Biochemist: An isoleucine on a target strand catches my eye, because the nanobody's binding loops converge on it. The target is an archaeal Phage-Barnase-EndoU-ColicinE5/D-RelE like nuclease 2 domain-containing protein, possibly just one domain of it.

The target sequence is: MSFIFEIEDKSGRKIHLDKKQWEHIAKEHPEVNKLEYIEETLKNPLKITTYEYDDTIKYYYKYFKERKTTKYLMIIVKYLNGKGFIITAYFVRYIR

The starting nanobody is: EVQLVESGGGVVQPGGSLRLSCAASGFTSSDFVMYWYRQAAGIERELIASIFHLDITDYVDSVKGRFTISRDNSENTMYLQMNSLRAEDTGLYYCARLDFYLDEEIGGDPKDALYWGQGTLVTVSS

Predicted starting complex, target first:
Amino acid sequence: MSFIFEIEDKSGRKIHLDKKQWEHIAKEHPEVNKLEYIEETLKNPLKITTYEYDDTIKYYYKYFKERKTTKYLMIIVKYLNGKGFIITAYFVRYIR
Amino acid sequence: EVQLVESGGGVVQPGGSLRLSCAASGFTSSDFVMYWYRQAAGIERELIASIFHLDITDYVDSVKGRFTISRDNSENTMYLQMNSLRAEDTGLYYCARLDFYLDEEIGGDPKDALYWGQGTLVTVSS
Repeated sequence: MSFIFEIEDKSGRKIHLDKKQWEHIAKEHPEVNKLEYIEETLKNPLKITTYEYDDTIKYYYKYFKERKTTKYLMIIVKYLNGKGFIITAYFVRYIR
Repeated sequence: EVQLVESGGGVVQPGGSLRLSCAASGFTSSDFVMYWYRQAAGIERELIASIFHLDITDYVDSVKGRFTISRDNSENTMYLQMNSLRAEDTGLYYCARLDFYLDEEIGGDPKDALYWGQGTLVTVSS
């Protein structure tokens, strides 16, 4: 069973999170324990980067000062025909 | 251990068809973005198709309508159906996995985030 959670990023692009991917994130990255973290990061990212080997993959970053060591949420989005699909999200220590 | 093994390459005439396979072991391929790349002699590897889940797919313009990427989760195998082949499709075809879980220390796209197969050769010649 799945559902689509849709949000617009700062550029108005629609980004989807399906239930399977949310369950994956919650299981493998339990520190990403609120959908608000994902929503805030997509709506107001500190930085967006593009994967060198696939320009349809975007990395969204946001700083979370309350965290001890891994302070940046990184969200990986695959775009298809102008629609984004969240692949995963987890906290990292540095942005490249 | 993680392995990707490509097969199905060969020699075909222009206008012909081939079906390439990428057998995955050591991981569940549906959990990852999987790719087909190709490399002609003297040229850098070129991304040609990608798949996420069963049906979220993308293609470069030069193969749209001719190539179809697909996945069989029961066999843990990705496919590339290549129709209407042309001489410029000649090259070494690689499958690849994008590994999003490499390093909590450093975000971004390190060059070694792609795990590659060994490649299978496709030759389109009359």

How do they meet?

Structural biologist: Every structure and binding change here is a computed prediction, not a measurement. Numbering runs sequentially along each chain, without an antibody scheme. Your isoleucine is target Ile87, which lies against binder Val33 in CDR1, Phe52 in CDR2 and Phe100 in CDR3. Each round is compared with the incumbent, the best design so far.

Biochemist: What comes of changing binder Glu105 to Trp and Pro110 to Ile?

Structural biologist: The predicted effect is negative. In CDR3, Glu105 has a salt bridge and a backbone hydrogen bond with target Arg93, while Pro110 grazes target Tyr51 and Arg96. The variant has no reliable pose. Losing the charge pair may matter, but either replacement could be responsible.

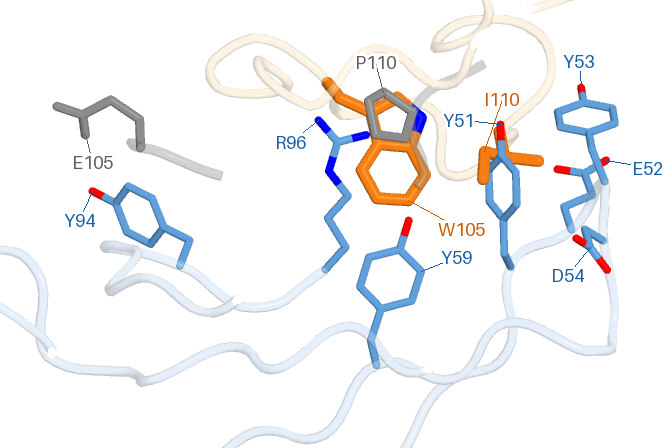
Binder Glu105 to Trp and Pro110 to Ile are overlaid near target Tyr51 and Arg96, with old side chains gray, new ones orange and target residues blue. Each close-up shows one of several predicted models, with close polar atoms joined by dashes; the description keeps to bonds found in a majority of the models.

Biochemist: And Ser50 to Arg with Ile106 to Leu?

Structural biologist: That pair is disfavored by the calculation. Ser50 in CDR2 hydrogen bonds to target Lys78, and Ile106 in CDR3 rests against target Arg96. Arginine might repel the lysine, though the variant's placement is too uncertain to tell.

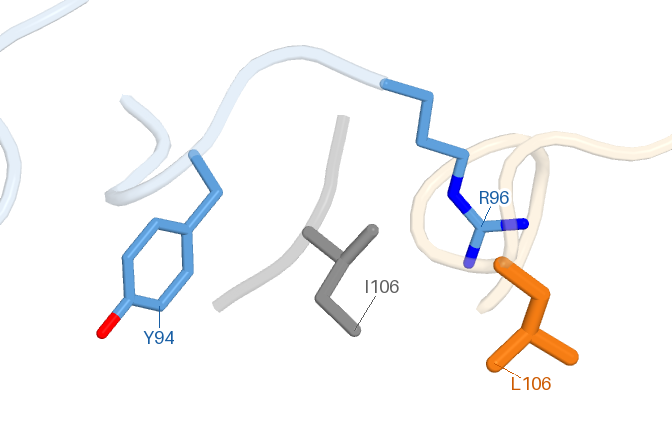
Binder Ile106 to Leu is overlaid beside target Tyr94 and Arg96.

Biochemist: What about Tyr35 to Lys and Tyr101 to Phe?

Structural biologist: Together they are expected to reduce affinity. Tyr35 in CDR1 touches and hydrogen bonds to target Asp54, and Tyr101 in CDR3 does likewise with His24 on a target helix. Phenylalanine lacks the hydroxyl, and although lysine could in principle pair with aspartate, no dependable complex emerges.

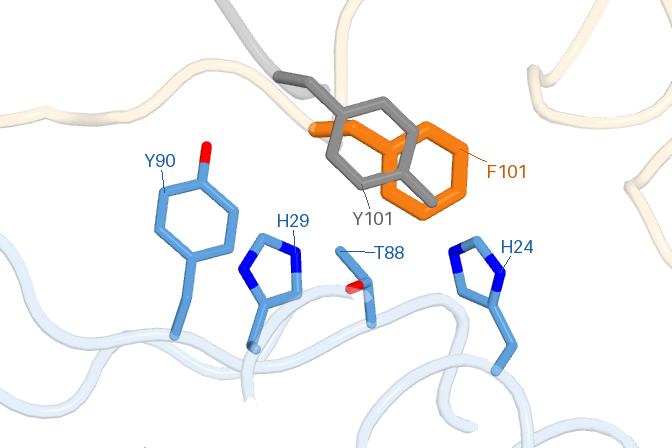
Binder Tyr101 to Phe appears with target His24, His29, Thr88 and Tyr90.

Biochemist: How does Tyr35 to Leu fare with Asp109 to Thr?

Structural biologist: Its predicted effect is negative, and the pose is unresolved. Asp109 in CDR3 originally lies against target Tyr51 and hydrogen bonds to the backbone of target Glu52. Threonine may not reproduce that geometry, and leucine's side chain cannot hydrogen bond to target Asp54.

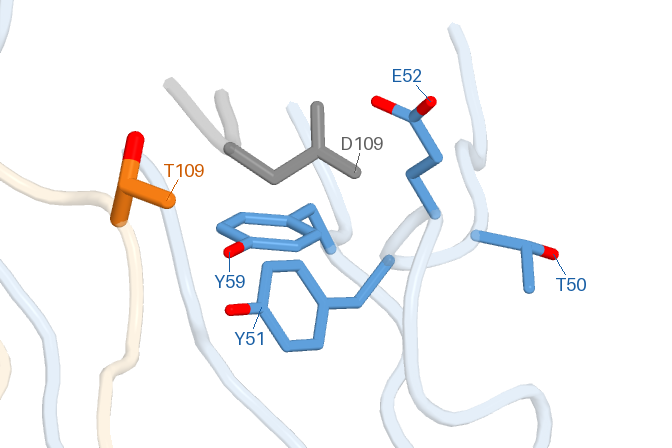
Binder Asp109 to Thr is shown near target Tyr51 and Glu52.

Biochemist: Tyr35 to Arg, together with Ile56 to Tyr?

Structural biologist: The calculation disfavors them. Ile56 in CDR2 sits on a hydrophobic patch formed by target Leu80 and Phe85. Tyrosine might crowd it while arginine disturbs the contact with target Asp54, but without a trustworthy pose that remains conjecture.

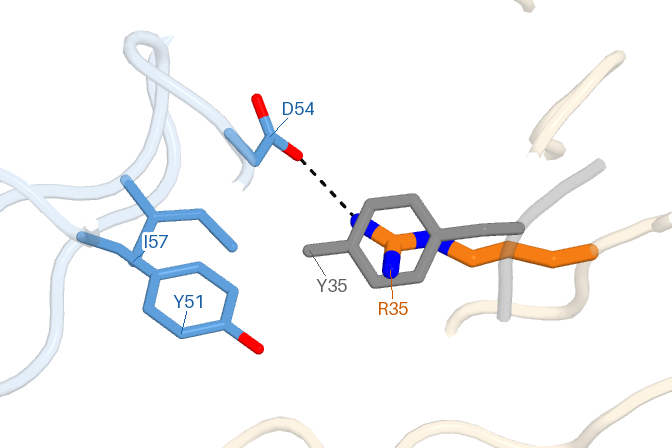
Binder Tyr35 to Arg appears beside target Tyr51, Asp54 and Ile57.

Biochemist: What happens with Tyr35 to Thr and Phe52 to Tyr?

Structural biologist: This round is expected to reduce affinity. Phe52 in CDR2 leans on target Gln21 and Ile87, where an added hydroxyl may be awkward, and threonine may be too short to reach target Asp54. The new contacts cannot be assigned with confidence.

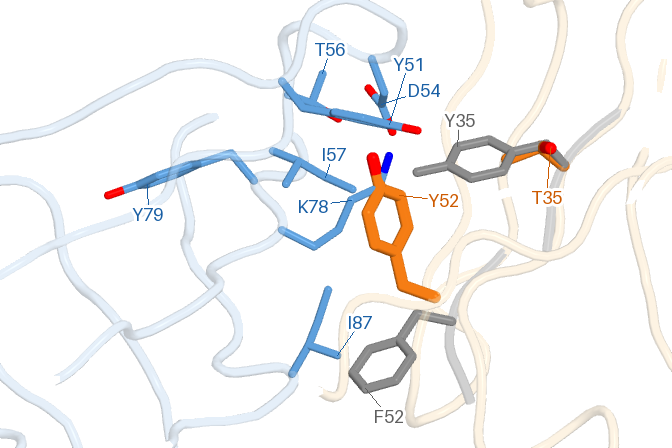
Binder Phe52 to Tyr and Tyr35 to Thr are overlaid near target Asp54, Lys78 and Ile87.

Biochemist: And Ser50 to Glu with Leu98 to Val?

Structural biologist: The predicted effect is negative. Glutamate might seem a natural partner for target Lys78, but it needs more room than serine. Valine, meanwhile, shortens the CDR3 side chain that meets target Tyr51. The binder finds no settled position, so the cause stays open.

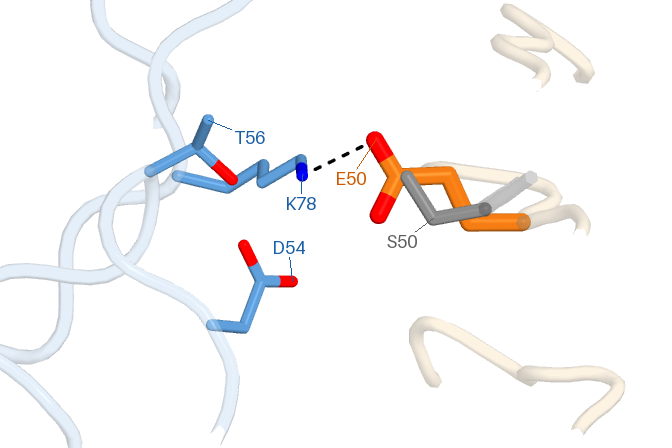
Binder Ser50 to Glu is drawn with target Asp54, Thr56 and Lys78.

Biochemist: What do Gly108 to Asn and Asp112 to Glu do?

Structural biologist: They are favored by the calculation, and both enter the incumbent. Asp112 has no consistent partner, whereas Glu112 lies against target Tyr51 and Tyr59, hydrogen bonds to the latter and forms a salt bridge with target Arg96. Its extra methylene plausibly supplies the reach.

The pose also shifts, at some cost within CDR3. Position 108 loses its backbone hydrogen bond to target Tyr61 and finds no stable substitute. Binder Glu105 and Gly107 lose backbone bonds to target Arg93 and Tyr94, and binder Ile106 leaves target Arg96.

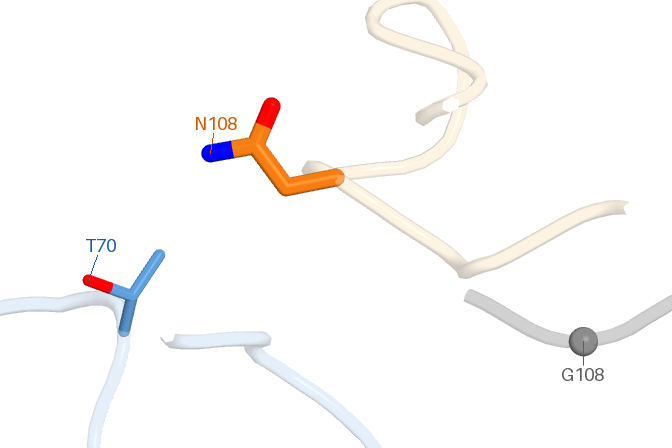
Binder Gly108 to Asn is overlaid near target Thr70.

Biochemist: From there, how about Phe52 to Glu and Lys111 to Gln?

Structural biologist: The predicted effect is strongly negative, with no credible pose. Phe52 covers target Gln21, Phe85 and Ile87, while Lys111 in CDR3 only brushes target Arg96. Putting a charge on that largely nonpolar surface is the likelier problem, though the round doesn't isolate it.

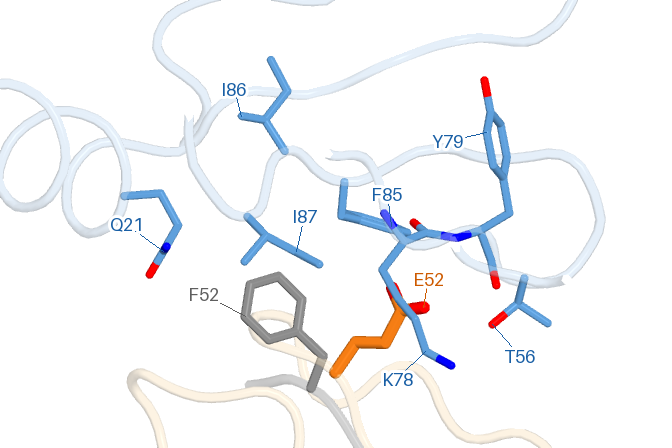
Binder Phe52 to Glu is overlaid against target Gln21, Phe85 and Ile87.

Biochemist: And Ile56 to Ala alone?

Structural biologist: It is expected to enhance affinity and is carried forward. Alanine still touches target Leu80 and Phe85, while binder Glu112 stops packing against target Tyr59. These contacts don't explain the gain, although a methyl group may simply fit more comfortably.

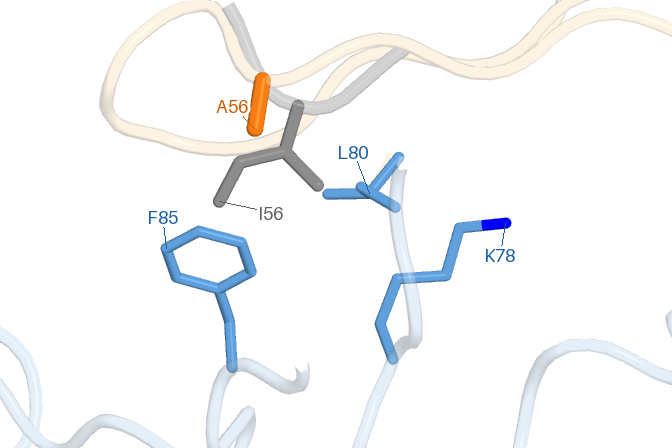
Binder Ile56 to Ala appears with target Lys78, Leu80 and Phe85.

Biochemist: What about Tyr35 to His?

Structural biologist: The calculation strongly disfavors it, and the binding arrangement becomes uncertain. Here the loss belongs to position 35 alone. Histidine is aromatic and can hydrogen bond, but it is shorter, which suggests that tyrosine's reach toward target Asp54 matters.

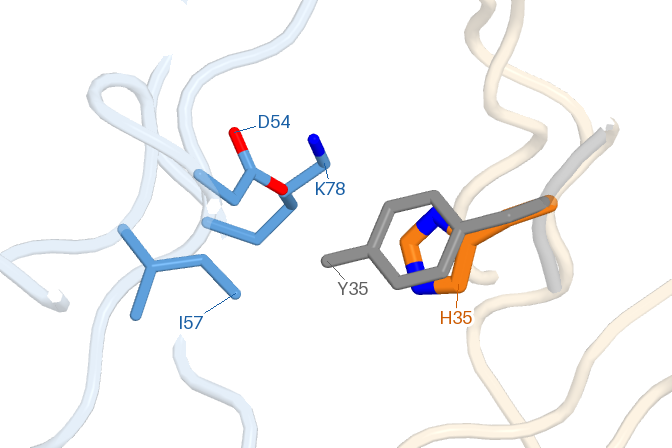
Binder Tyr35 to His is overlaid near target Asp54, Ile57 and Lys78.

Biochemist: Ala56 to Ser with Thr57 to Ser?

Structural biologist: Their predicted effect is negative. Ser56 keeps target Leu80 but loses target Phe85, perhaps because a hydroxyl suits that ring poorly. Position 57 skims target Leu80 and Asn81 either way, and a new contact between binder Phe52 and target Lys78 apparently doesn't compensate.

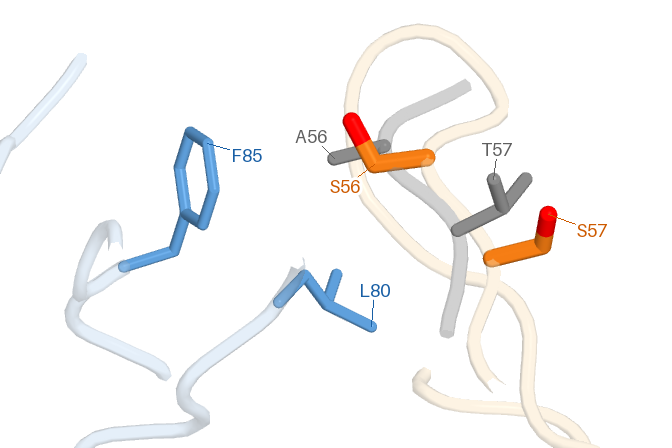
Binder Ala56 to Ser and Thr57 to Ser are shown beside target Leu80 and Phe85.

Biochemist: How does Tyr35 to Arg do alongside Asp58 to Leu?

Structural biologist: That combination is expected to reduce affinity sharply. Asp58 in CDR2 rests on target Leu80, so leucine looks reasonable, but the tyrosine that bonds to target Asp54 is gone too. As with the other Tyr35 replacements, the binder cannot be placed reliably, so we learn little about leucine itself.

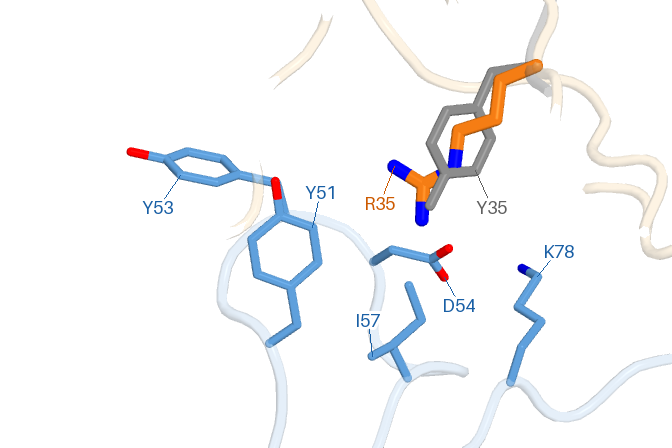
Binder Tyr35 to Arg is overlaid among target Tyr51, Asp54 and Lys78.

Biochemist: What does Phe100 to Val do?

Structural biologist: It is disfavored by the calculation. The ring spans Ile57, Tyr59, Ile76 and Ile87 on the target's strands, and valine retains only Ile76. Binder Tyr37 gains a hydrogen bond to the backbone of target Tyr53, and binder His53 now touches and bonds to target Gln21, but the lost hydrophobic coverage seems to outweigh that.

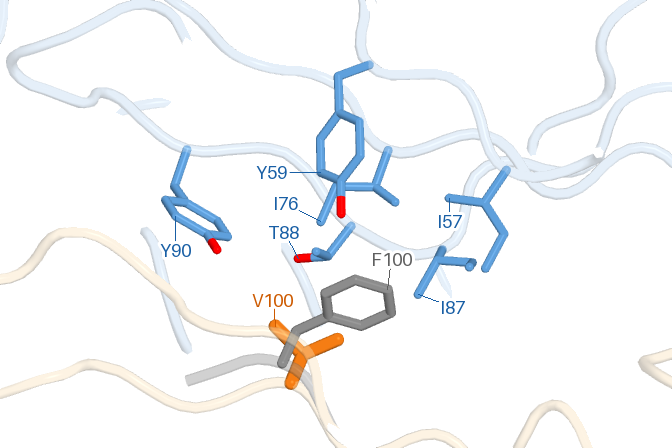
Binder Phe100 to Val appears with target Ile57, Tyr59, Ile76 and Ile87.

Biochemist: And Val33 to Leu with Thr57 to Asp?

Structural biologist: The predicted effect is strongly positive, and both join the incumbent. Leu33 keeps valine's contacts with target Lys78 and Ile87 and extends to target Ile57. Binder Asp57, like the threonine, hardly meets target Leu80 and Asn81.

Elsewhere, binder Asp31 trades a salt bridge with target Lys20 for hydrogen bonds to target His24 and Thr88, and binder Tyr35 and Leu47 stop packing against target Asp54. Better hydrophobic filling by leucine is a plausible reason, but the credit belongs to the pair.

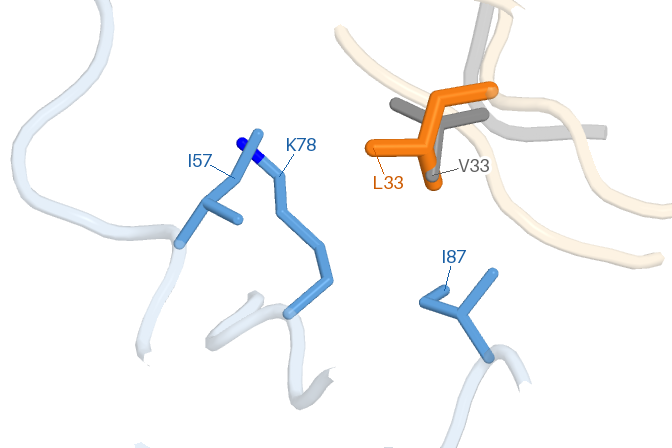
Binder Val33 to Leu is drawn with target Ile57, Lys78 and Ile87.

Biochemist: What about Leu54 to Gly and Asn108 to Gly?

Structural biologist: Predicted affinity is essentially unchanged, so the incumbent stays. In CDR2, Leu54 has no lasting contact and glycine just grazes target Met1. Position 108 gives up a faint touch on target Val92. That glycine can return there hints that Glu112 drives the earlier gain.

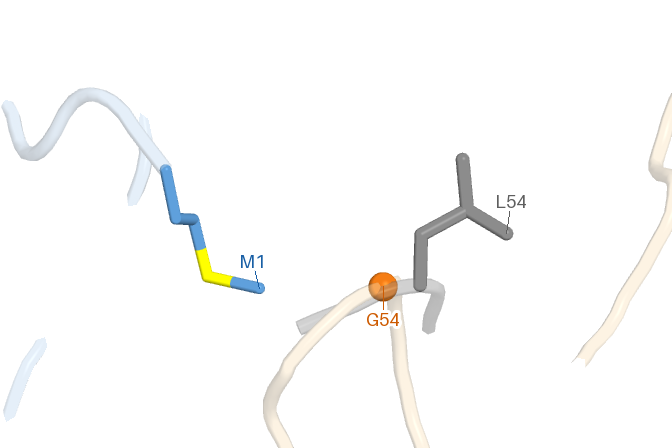
Binder Leu54 to Gly appears near target Met1.

Biochemist: And Phe52 to Met with Phe100 to Tyr?

Structural biologist: They are heavily disfavored by the calculation. On the target, Met52 keeps Phe85 and Ile87 and adds Lys78, but loses Gln21 and Ile86. Tyr100 touches and hydrogen bonds to target Tyr59 while leaving target Ile57. Binder Glu112 loses its own bond to that tyrosine, possibly through competition, and binder Asp58 releases target Asn81. Neither replacement can be blamed alone.

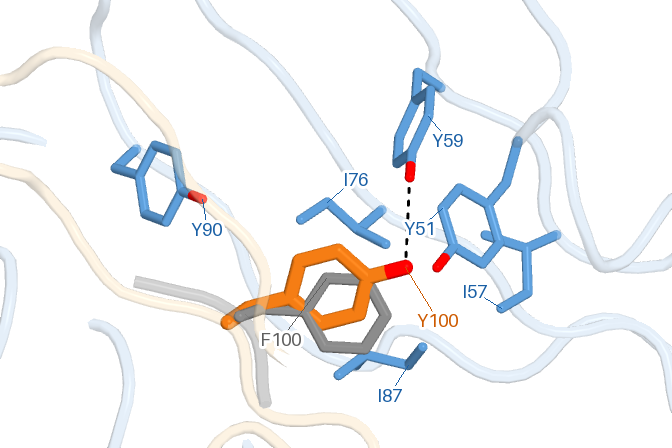
Binder Phe100 to Tyr is shown among target Ile57, Tyr59, Ile76 and Ile87.

Biochemist: Which design is best overall?

Structural biologist: It carries Val33 to Leu, Ile56 to Ala, Thr57 to Asp, Gly108 to Asn and Asp112 to Glu. The calculation greatly favors it over the start and models its interface confidently.

Its sequence is: EVQLVESGGGVVQPGGSLRLSCAASGFTSSDFLMYWYRQAAGIERELIASIFHLDADDYVDSVKGRFTISRDNSENTMYLQMNSLRAEDTGLYYCARLDFYLDEEIGNDPKEALYWGQGTLVTVSS

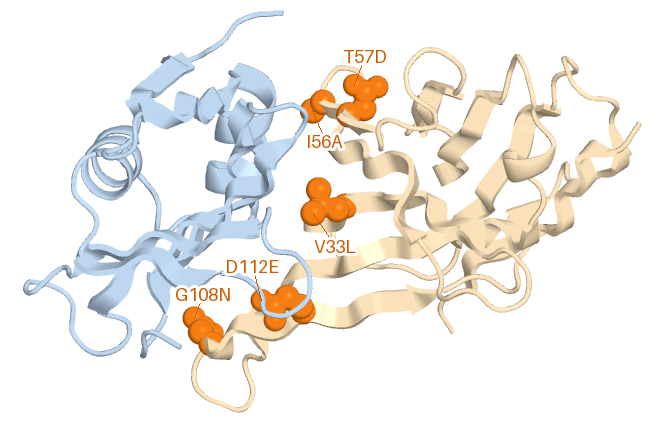
The whole final complex shows the target in pale blue and the binder in pale orange, with side chains that differ from the start as orange spheres.

Biochemist: So what does this target want from a binder?

Structural biologist: The predictions favor a hydrophobic center around target Ile87, with leucine at binder position 33 and phenylalanines at 52 and 100 extending coverage to target Ile57, Ile76 and Phe85. At binder position 56, beside that phenylalanine, they prefer small, nonpolar alanine. In the final model, binder Leu98, Leu102 and Pro110 add packing against target Tyr51, Tyr90 and Val92, respectively.

Around that center, they favor polar groups with enough reach: binder Tyr35 for target Asp54, and probably binder Glu112 for target Tyr59 and Arg96, with binder Asp31 engaging target His24 and Thr88. They argue against replacing Tyr35 or shrinking Phe100 and, less directly because those replacements come in pairs, against replacing Phe52, putting a long charged side chain at 50, or making 56 bulky or polar.